# Side-chain replacements in a minibinder against peptide deformylase

The target was a peptide deformylase from Bacilli, the enzyme that removes the formyl group from the first methionine of newly made proteins. The site comprised a cleft, which held the N-terminal loop of a 63-residue minibinder, and a neighbouring surface of acidic and nonpolar residues, which met the binder's first helix. All structures and binding effects described here came from computation rather than measurement.

Target sequence: MLLNNLKERGSIMSVLPILTYPNALLTTPTKEVEEITDEIIQLLEDMHDTMIANDGIGIAAPQVSSNLRLALVEIDEESGLFEMINPQIVQSTGETIDVEGCLSFPEVYGTIKRADTIVLRFYDRNGDEFEVEADDYLARAFQHELEHLDGKLFTDKIIQKIKPEDLESYMEANLE

Starting binder: MKVEDMSEEEREERYVRRRVAKARRTGKVWGGRRYDDLSPEEQEEYKEELREEFREAVRRQQH

Predicted starting complex, target first:
């Protein structure tokens, strides 16, 4: 009843439940998308709504109960939204260590080693193939989401857990 | 992946910006009108509706 005014005026947001650890889908490798259907397009839209509602900068389909190889990354307005179907990292170089958090592990943050620079291939919703070179924080976000698609938990790779109250100090010391 | 801690005010403004960007991409607000066809005053009204939506969601989580 209290929600009716916004929804009836056509303000549309389709937020899906986020799976939190422990859940078997979070450790199950995804299936590649073989055909881009209207259902796939709708799932991409719903994943984006879900990411926005939860203040995320990346989300992977297993986190919303799908076993399909789909992920989104949107670290800021300048880089924009990456809708990725069947993404794959084809090159990686360098190493960086920085803090990460995950929507499926509330209140858990930790430092993770990632490649500094990657080359990523994926298809968009129109079936067009892209190859993107990314570095720094964007590359980190891509790697984080692709691990979800491989059924890997970021907590298995944490070097040092960071308490929520210490995040600001850590981020200031690690300005890129 | 999720962002570092932000104040509630910063989260609200980020939410509004991302929702407006999405509305521009889909092209429909308020029963089928395009966001870019709204007057500046109507655009601010829409943004305020989004702010209230965010605040309501925060209140529900704090229950």
């Amino acid at each position: 009843m209290l929600l009716n005014n916004l929804k009836e005026r056509g303000s549309i947001m389709s937020v899906l439940p986020i799976l939190t650890y422990p859940n078997a889908l979070l450790t199950t490798p995804t299936k590649e998308v073989e055909e881009i259907t209207d259902e796939i397009i709708q799932l991409l839209e719903d994943m984006h709504d879900t990411m926005i509602a939860n203040d995320g900068i990346g989300i992977a389909a297993p986190q919303v109960s799908s076993n399909l190889r789909l992920a989104l990354v949107e670290i800021d307005e300048e880089s924009g939204l990456f809708e990725m179907i069947n993404p794959q990292i084809v090159q990686s170089t360098g190493e960086t260590i920085d803090v990460e958090g995950c929507l499926s592990f509330p209140e858990v943050y930790g430092t993770i080693k990632r490649a500094d620079t990657i080359v990523l291939r994926f298809y968009d919703r129109n079936g067009d193939e892209f190859e993107v070179e990314a570095d720094d924080y964007l590359a980190r976000a891509f790697q984080h989401e692709l691990e979800h698609l491989d059924g890997k938990l970021f907590t298995d790779k944490i070097i040092q857990k960071i308490k929520p109250e210490d995040l600001e100090s850590y981020m200031e010391a690690n300005l890129e | 992946m999720k962002v570092e801690d932000m104040s509630e005010e910063e989260r609200e403004e980020r939410y509004v910006r991302r929702r407006v960007a999405k509305a521009r991409r889909t092209g429909k607000v308020w029963g089928g009108r395009r966001y870019d066809d709204l007057s500046p005053e109507e655009q601010e009204e829409y943004k305020e509706e989004l702010r209230e939506e965010f605040r309501e969601a925060v209140r529900r989580q704090q229950h």

## R14→M + Y15→F

As a result of R14→M + Y15→F, predicted affinity decreased. In the binder's first helix, R14 had only grazed target G56, I57, E74 and I75, while Y15 had rested against target M13 and I52. The mutant could not be placed reliably on the target. Losing a positive charge near an acidic surface may have mattered, but its effect could not be separated from that of the missing tyrosine hydroxyl. The starting design was retained.

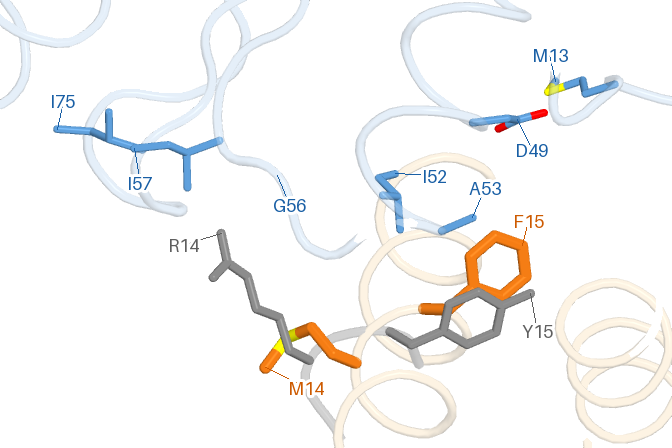
R14→M + Y15→F near target M13, I52, G56 and I57, with old side chains in gray, new ones in orange and target residues in blue. Throughout, dashed lines are the polar contacts of just the one model drawn; the discussion ignores those that don't recur across predictions.

## R19→F

The takeaway for R19→F was that modelled binding held steady. Phenylalanine kept this first-helix position against target M13 and I52 and added packing on D49, suggesting that the arginine had served largely as a packing surface. Nearby, binder Y15 shifted from target I52 to A53, and binder K22 lost its hydrogen bond to the backbone of target E45. The replacement was not kept.

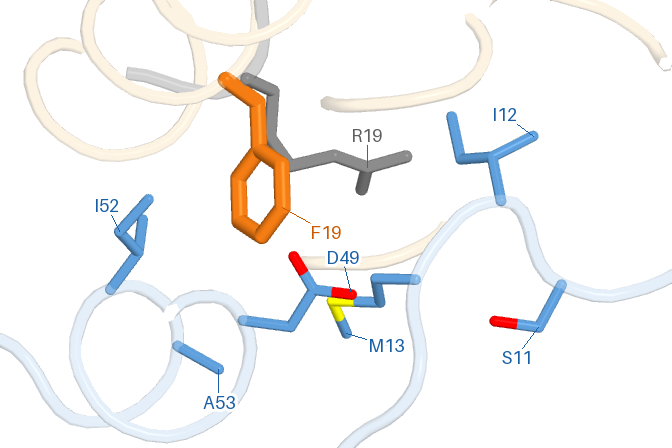
R19→F beside target M13, D49 and I52.

## M1→N

The binder bearing M1→N was predicted to hold the target less well than the starting design, which remained the best so far. Binder M1 had sat in the cleft among target I57, E100, Y137, R140, A141 and H144, its backbone hydrogen-bonded to I57, G58 and E145. No dependable binding arrangement emerged with asparagine, whose short, polar side chain was probably a poor filling for a pocket that accommodated methionine's flexible, nonpolar chain.

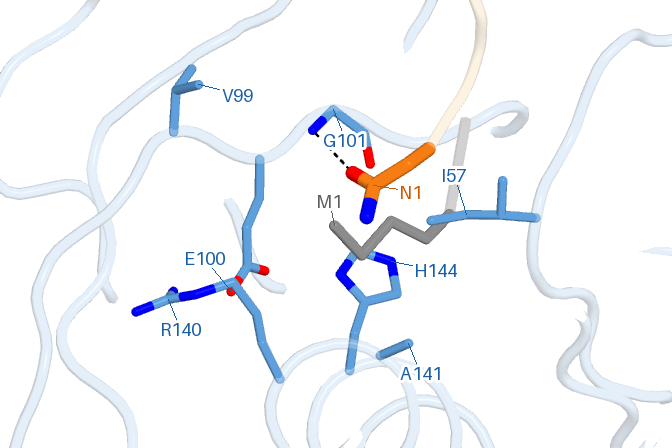
Binder M1→N among target I57, E100, R140, A141 and H144.

## E4→F

Under E4→F, computed binding to the target was better. The glutamate, in the N-terminal loop, had touched only target M171, whereas phenylalanine lay against target V99, E100, G101 and Y109. The ring plausibly buried more surface, and the replacement also removed a negative charge near target E100. Binder K2 gained a hydrogen bond to target Y109 as well. This mutant became the best design so far.

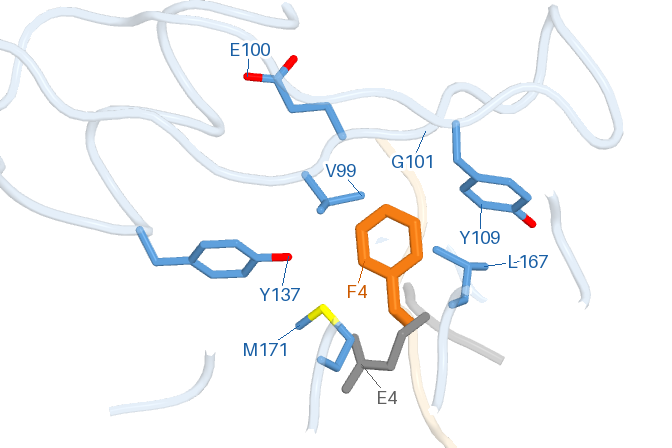
E4→F with target V99, E100, G101, Y109 and M171.

## R11→N + R17→I

The R11→N + R17→I mutant's predicted affinity decreased sharply. Both first-helix arginines had formed salt bridges, R11 with target D55 and R17 with target E77. Neither neutral replacement could supply such a pairing, and the binder's position became uncertain. Charge complementarity therefore seemed important here, although neither arginine was tested alone. Both were restored.

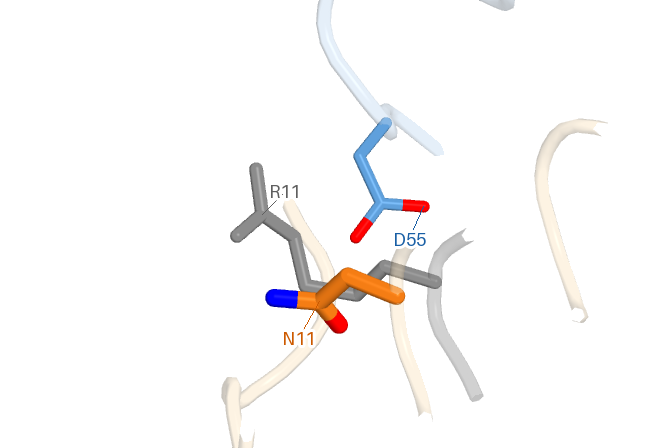
R11→N opposite target D55.

## R18→Y

After R18→Y, the binder showed a computed loss in affinity relative to the best design so far. From the first helix, R18 had packed against target I52, hydrogen-bonded to the backbone of G56 and formed a salt bridge with E74. Tyrosine could offer packing and a hydroxyl but no positive charge, a likely reason for the loss. The mutant lacked a well-defined bound structure and was set aside.

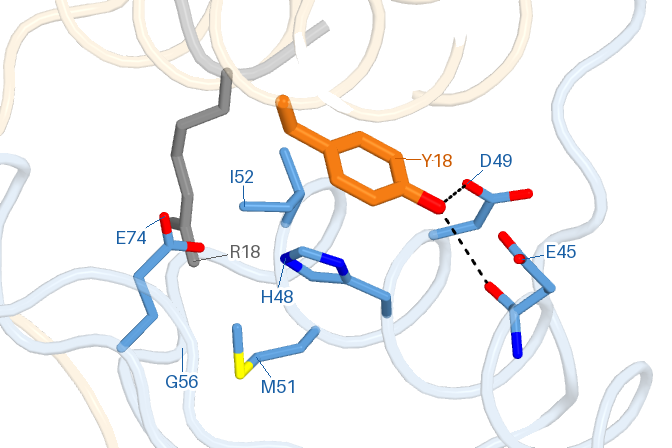
R18→Y near target I52, G56 and E74.

## K2→Y + T26→I

As a result of K2→Y + T26→I, predicted affinity increased. In the N-terminal loop, tyrosine lay against the same target residues as lysine had, G101, C102, L103 and Y109, although lysine's hydrogen bond to Y109 was gone. Position 26, in the first helix, made no lasting contact before or after. Binder R14 and R18 gained hydrogen bonds to the backbones of target D55 and E74, respectively. An aromatic ring may have suited the largely nonpolar patch better, but the gain belonged to the pair, and both replacements were carried forward.

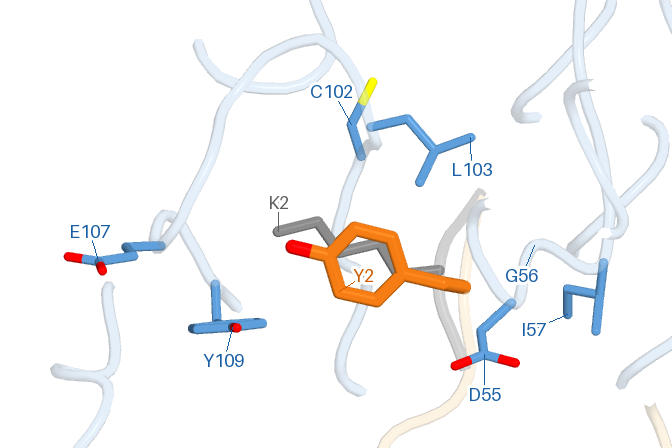
K2→Y beside target C102, L103 and Y109.

## R18→Y + E53→K

For R18→Y + E53→K, the finding was that modelled binding deteriorated severely. The mutant gave up the arginine that had engaged target I52, G56 and E74, and reversed the charge of a second-helix glutamate that had hydrogen-bonded to target S11. With no trustworthy model of the complex, the new contacts were unknown, as was each replacement's share of the loss. Neither was kept.

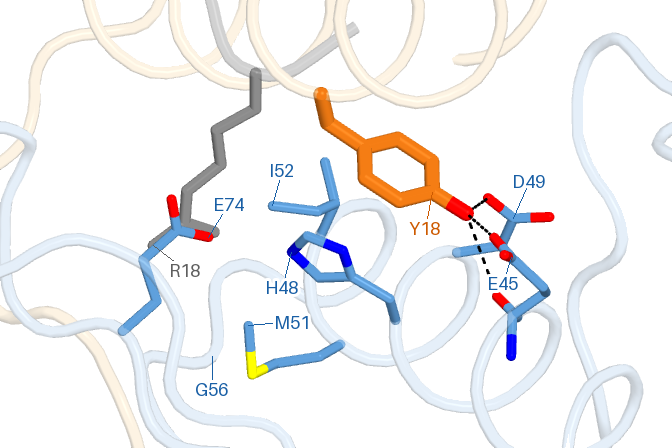
R18→Y with target H48, I52, G56 and E74.

## R18→K + E53→K

The binder bearing R18→K + E53→K was expected to bind far more weakly than the best design so far. Lysine preserved the charge at position 18, yet no convincing placement was found. It may have lacked the reach and the branched hydrogen-bonding group with which arginine spanned target G56 and E74. Alternatively, replacing binder E53, the partner of target S11, could have done the damage. The pair was discarded.

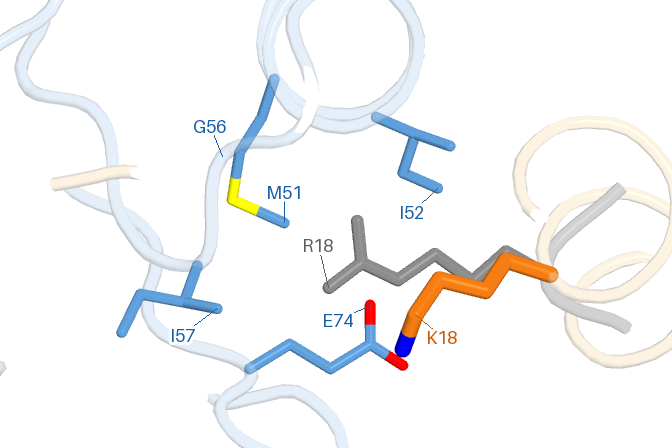
R18→K near target I52, G56 and E74.

## E45→K

Under binder E45→K, predicted binding was essentially unaffected. Neither glutamate nor lysine at this second-helix position touched the target consistently in these models, which probably explained why a charge reversal was tolerated. Binder R18 exchanged its hydrogen bond to the backbone of target E74 for packing against that residue. The glutamate stayed.

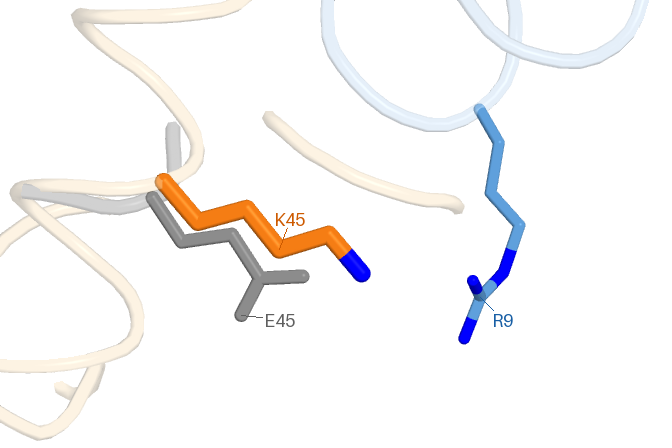
Binder E45→K shown with target R9.

## K22→R + K28→E

The K22→R + K28→E mutant's computed affinity increased. In the first helix, K22 had formed salt bridges with target E45 and D49. Arginine kept the bridge to D49 but turned toward target M13, packing against it and hydrogen-bonding to the backbone of S11. Its longer side chain apparently linked the acidic helix of the target to a nearby loop. A presumably repulsive approach between binder R25 and target R125 also disappeared. E28, in a binder loop, only brushed target G10 and S11. Both replacements were adopted.

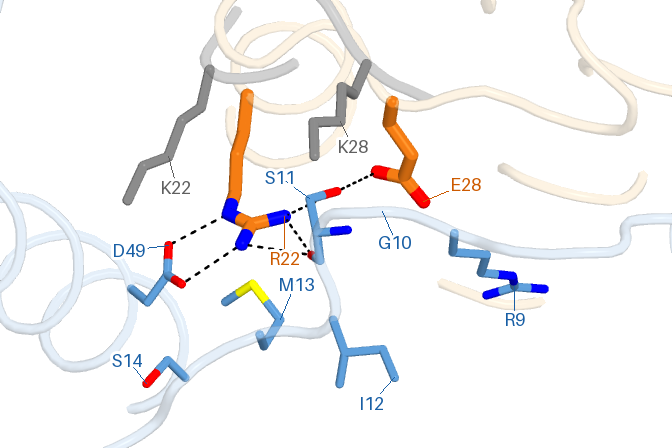
K22→R + K28→E with target G10, S11, M13 and D49.

## R18→Y + A57→Y

After R18→Y + A57→Y, the binder showed a predicted loss in affinity against the best design so far. Y18 settled against target M13, H48, D49 and I52 and hydrogen-bonded to D49, but arginine's links to G56 and E74 were gone, as was the salt bridge between binder R14 and target D55. In the second helix, Y57 reached target A53, where alanine had made no regular contact. The added packing apparently did not repay the lost charge pairs, and the mutant was dropped.

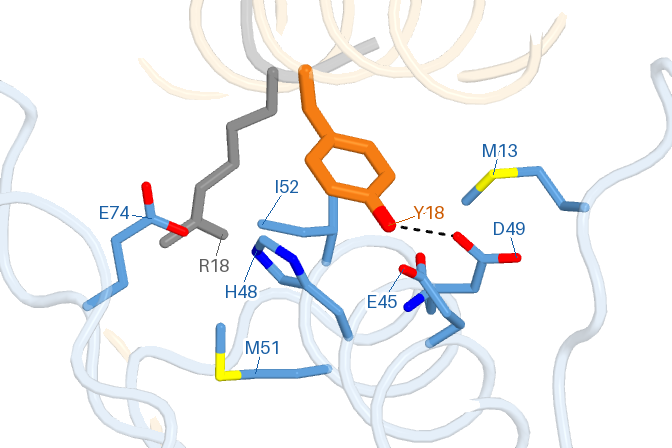
R18→Y among target M13, H48, D49, I52 and E74.

## R18→Y on the updated binder

As a result of R18→Y alone, modelled affinity fell steeply. Tyrosine lay against target H48 and I52 and hydrogen-bonded to the backbone of target E45. Again, position 18 lost target G56 and E74, and binder R14 lost its salt bridge to target D55. Because the same binder had fared less badly when A57→Y was included, Y57 appeared to have offered partial compensation. R18 was retained.

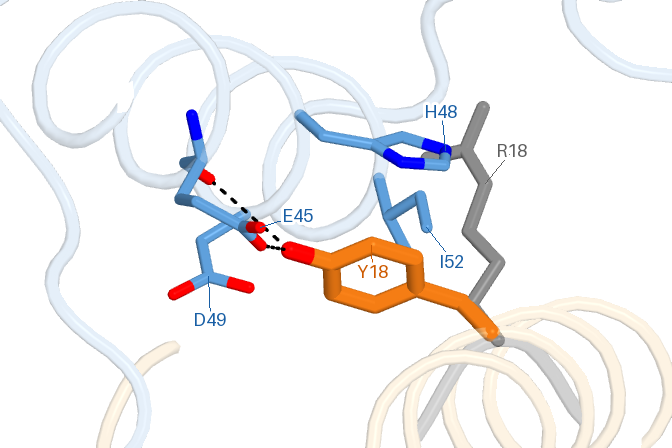
R18→Y near target E45, H48, D49 and I52, with the old binder laid onto the new pose.

## Y2→E + R22→W

The result for Y2→E + R22→W was that computed binding deteriorated greatly. Glutamate put a negative charge where Y2 had covered target G101, C102 and L103, and bulky, neutral tryptophan could not reproduce the salt bridge from R22 to target D49. Either could have been costly, and the complex was too uncertain to show how the new side chains lay. Both were rejected.

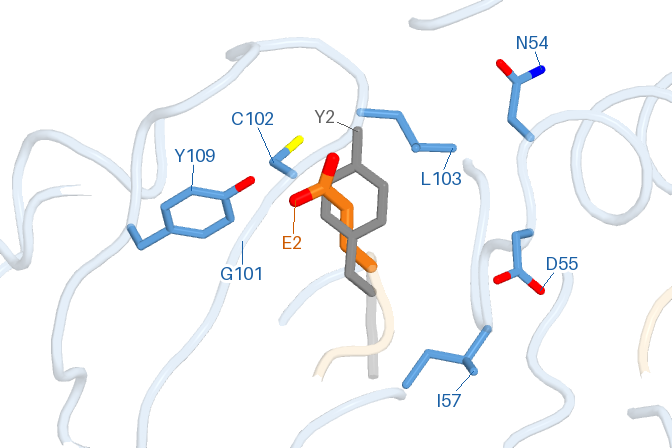
Y2→E beside target G101, C102, L103 and Y109.

## R22→K

The binder bearing R22→K was predicted to grip the target less well than the best design so far. Lysine returned to target E45 and D49, giving up S11 and M13, and binder R25 again came close to target R125. Since binder E28 remained in place, this reversal isolated a benefit of arginine at position 22, apparently from its shape and hydrogen bonding, as the charge was unchanged. R22 stayed.

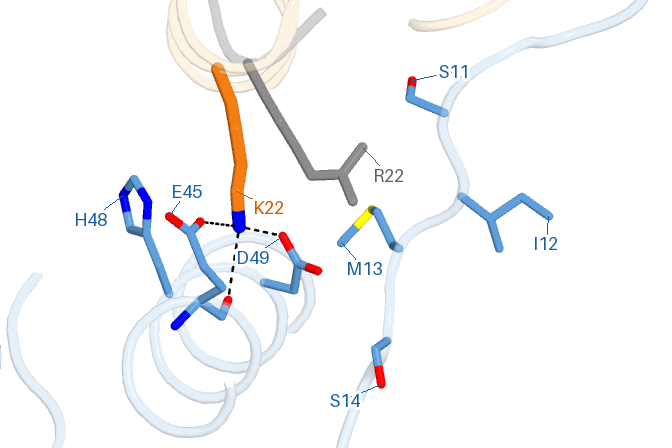
R22→K with target S11, M13, E45 and D49.

## V3→A + A57→Y

Under V3→A + A57→Y, predicted binding was better. In the N-terminal loop, the smaller alanine preserved valine's contact with target I57. Y57 extended from the second helix to pack against target N54 and D55 and hydrogen-bond to the backbone of N54, where A57 had had no steady partner. These contacts and the earlier compensation pointed toward the tyrosine, though a contribution from A3 could not be excluded. Both replacements were kept.

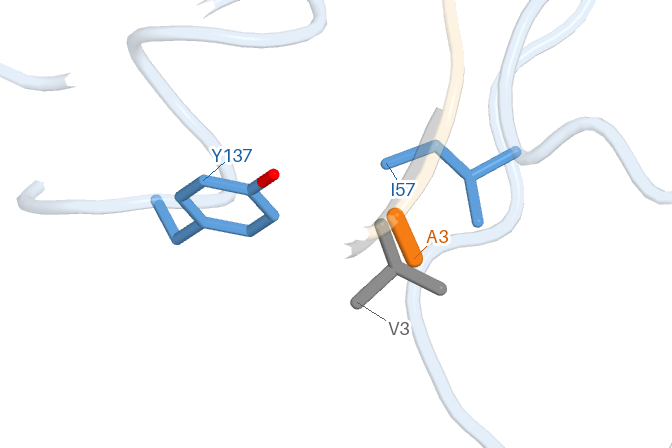
V3→A near target I57 and Y137.

## The resulting design and the target's preferences

The best design overall carried K2→Y + V3→A + E4→F + K22→R + T26→I + K28→E + A57→Y. It was predicted to bind far better than the starting design, with a confidently modelled interface.

Final binder: MYAFDMSEEEREERYVRRRVARARRIGEVWGGRRYDDLSPEEQEEYKEELREEFREYVRRQQH

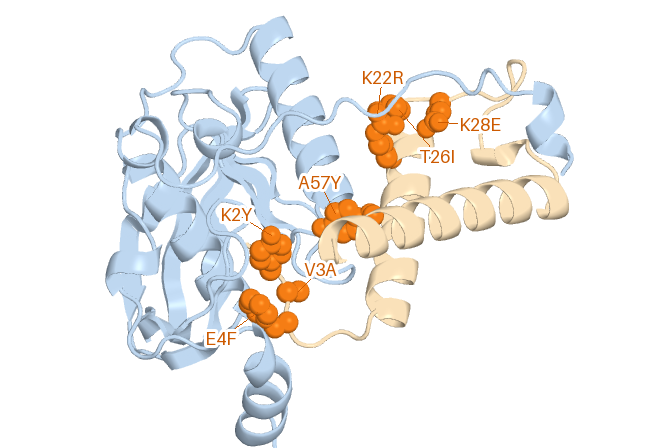
The whole final complex, with the target in pale blue, the binder in pale orange and the side chains that differ from the start as orange spheres.

At the cleft, the predictions favored a largely nonpolar N-terminal loop: methionine at binder position 1 to fill the pocket, tyrosine at 2 against target C102 and L103, and phenylalanine at 4 against target V99 and Y109. Alanine sufficed at position 3.

Along the first helix they favored arginines facing the target's acids, most clearly R18 opposite E74 and R22 opposite D49, each combining a salt bridge, packing and hydrogen bonding to the target's backbone. Binder R11 and R14 at target D55, and R17 at target E77, fitted this pattern but were tested only in double mutants. Position 19 accepted either arginine or phenylalanine against target M13 and I52, and tyrosine at 57 extended the second helix's contact to target N54 and D55.

The predictions argued against asparagine at position 1, tyrosine at 18 and lysine at 22. With less certainty, because the replacements came in pairs, they also disfavored an acid at position 2, lysine at 18 or 53, tryptophan at 22, and neutral residues at 11, 14 or 17.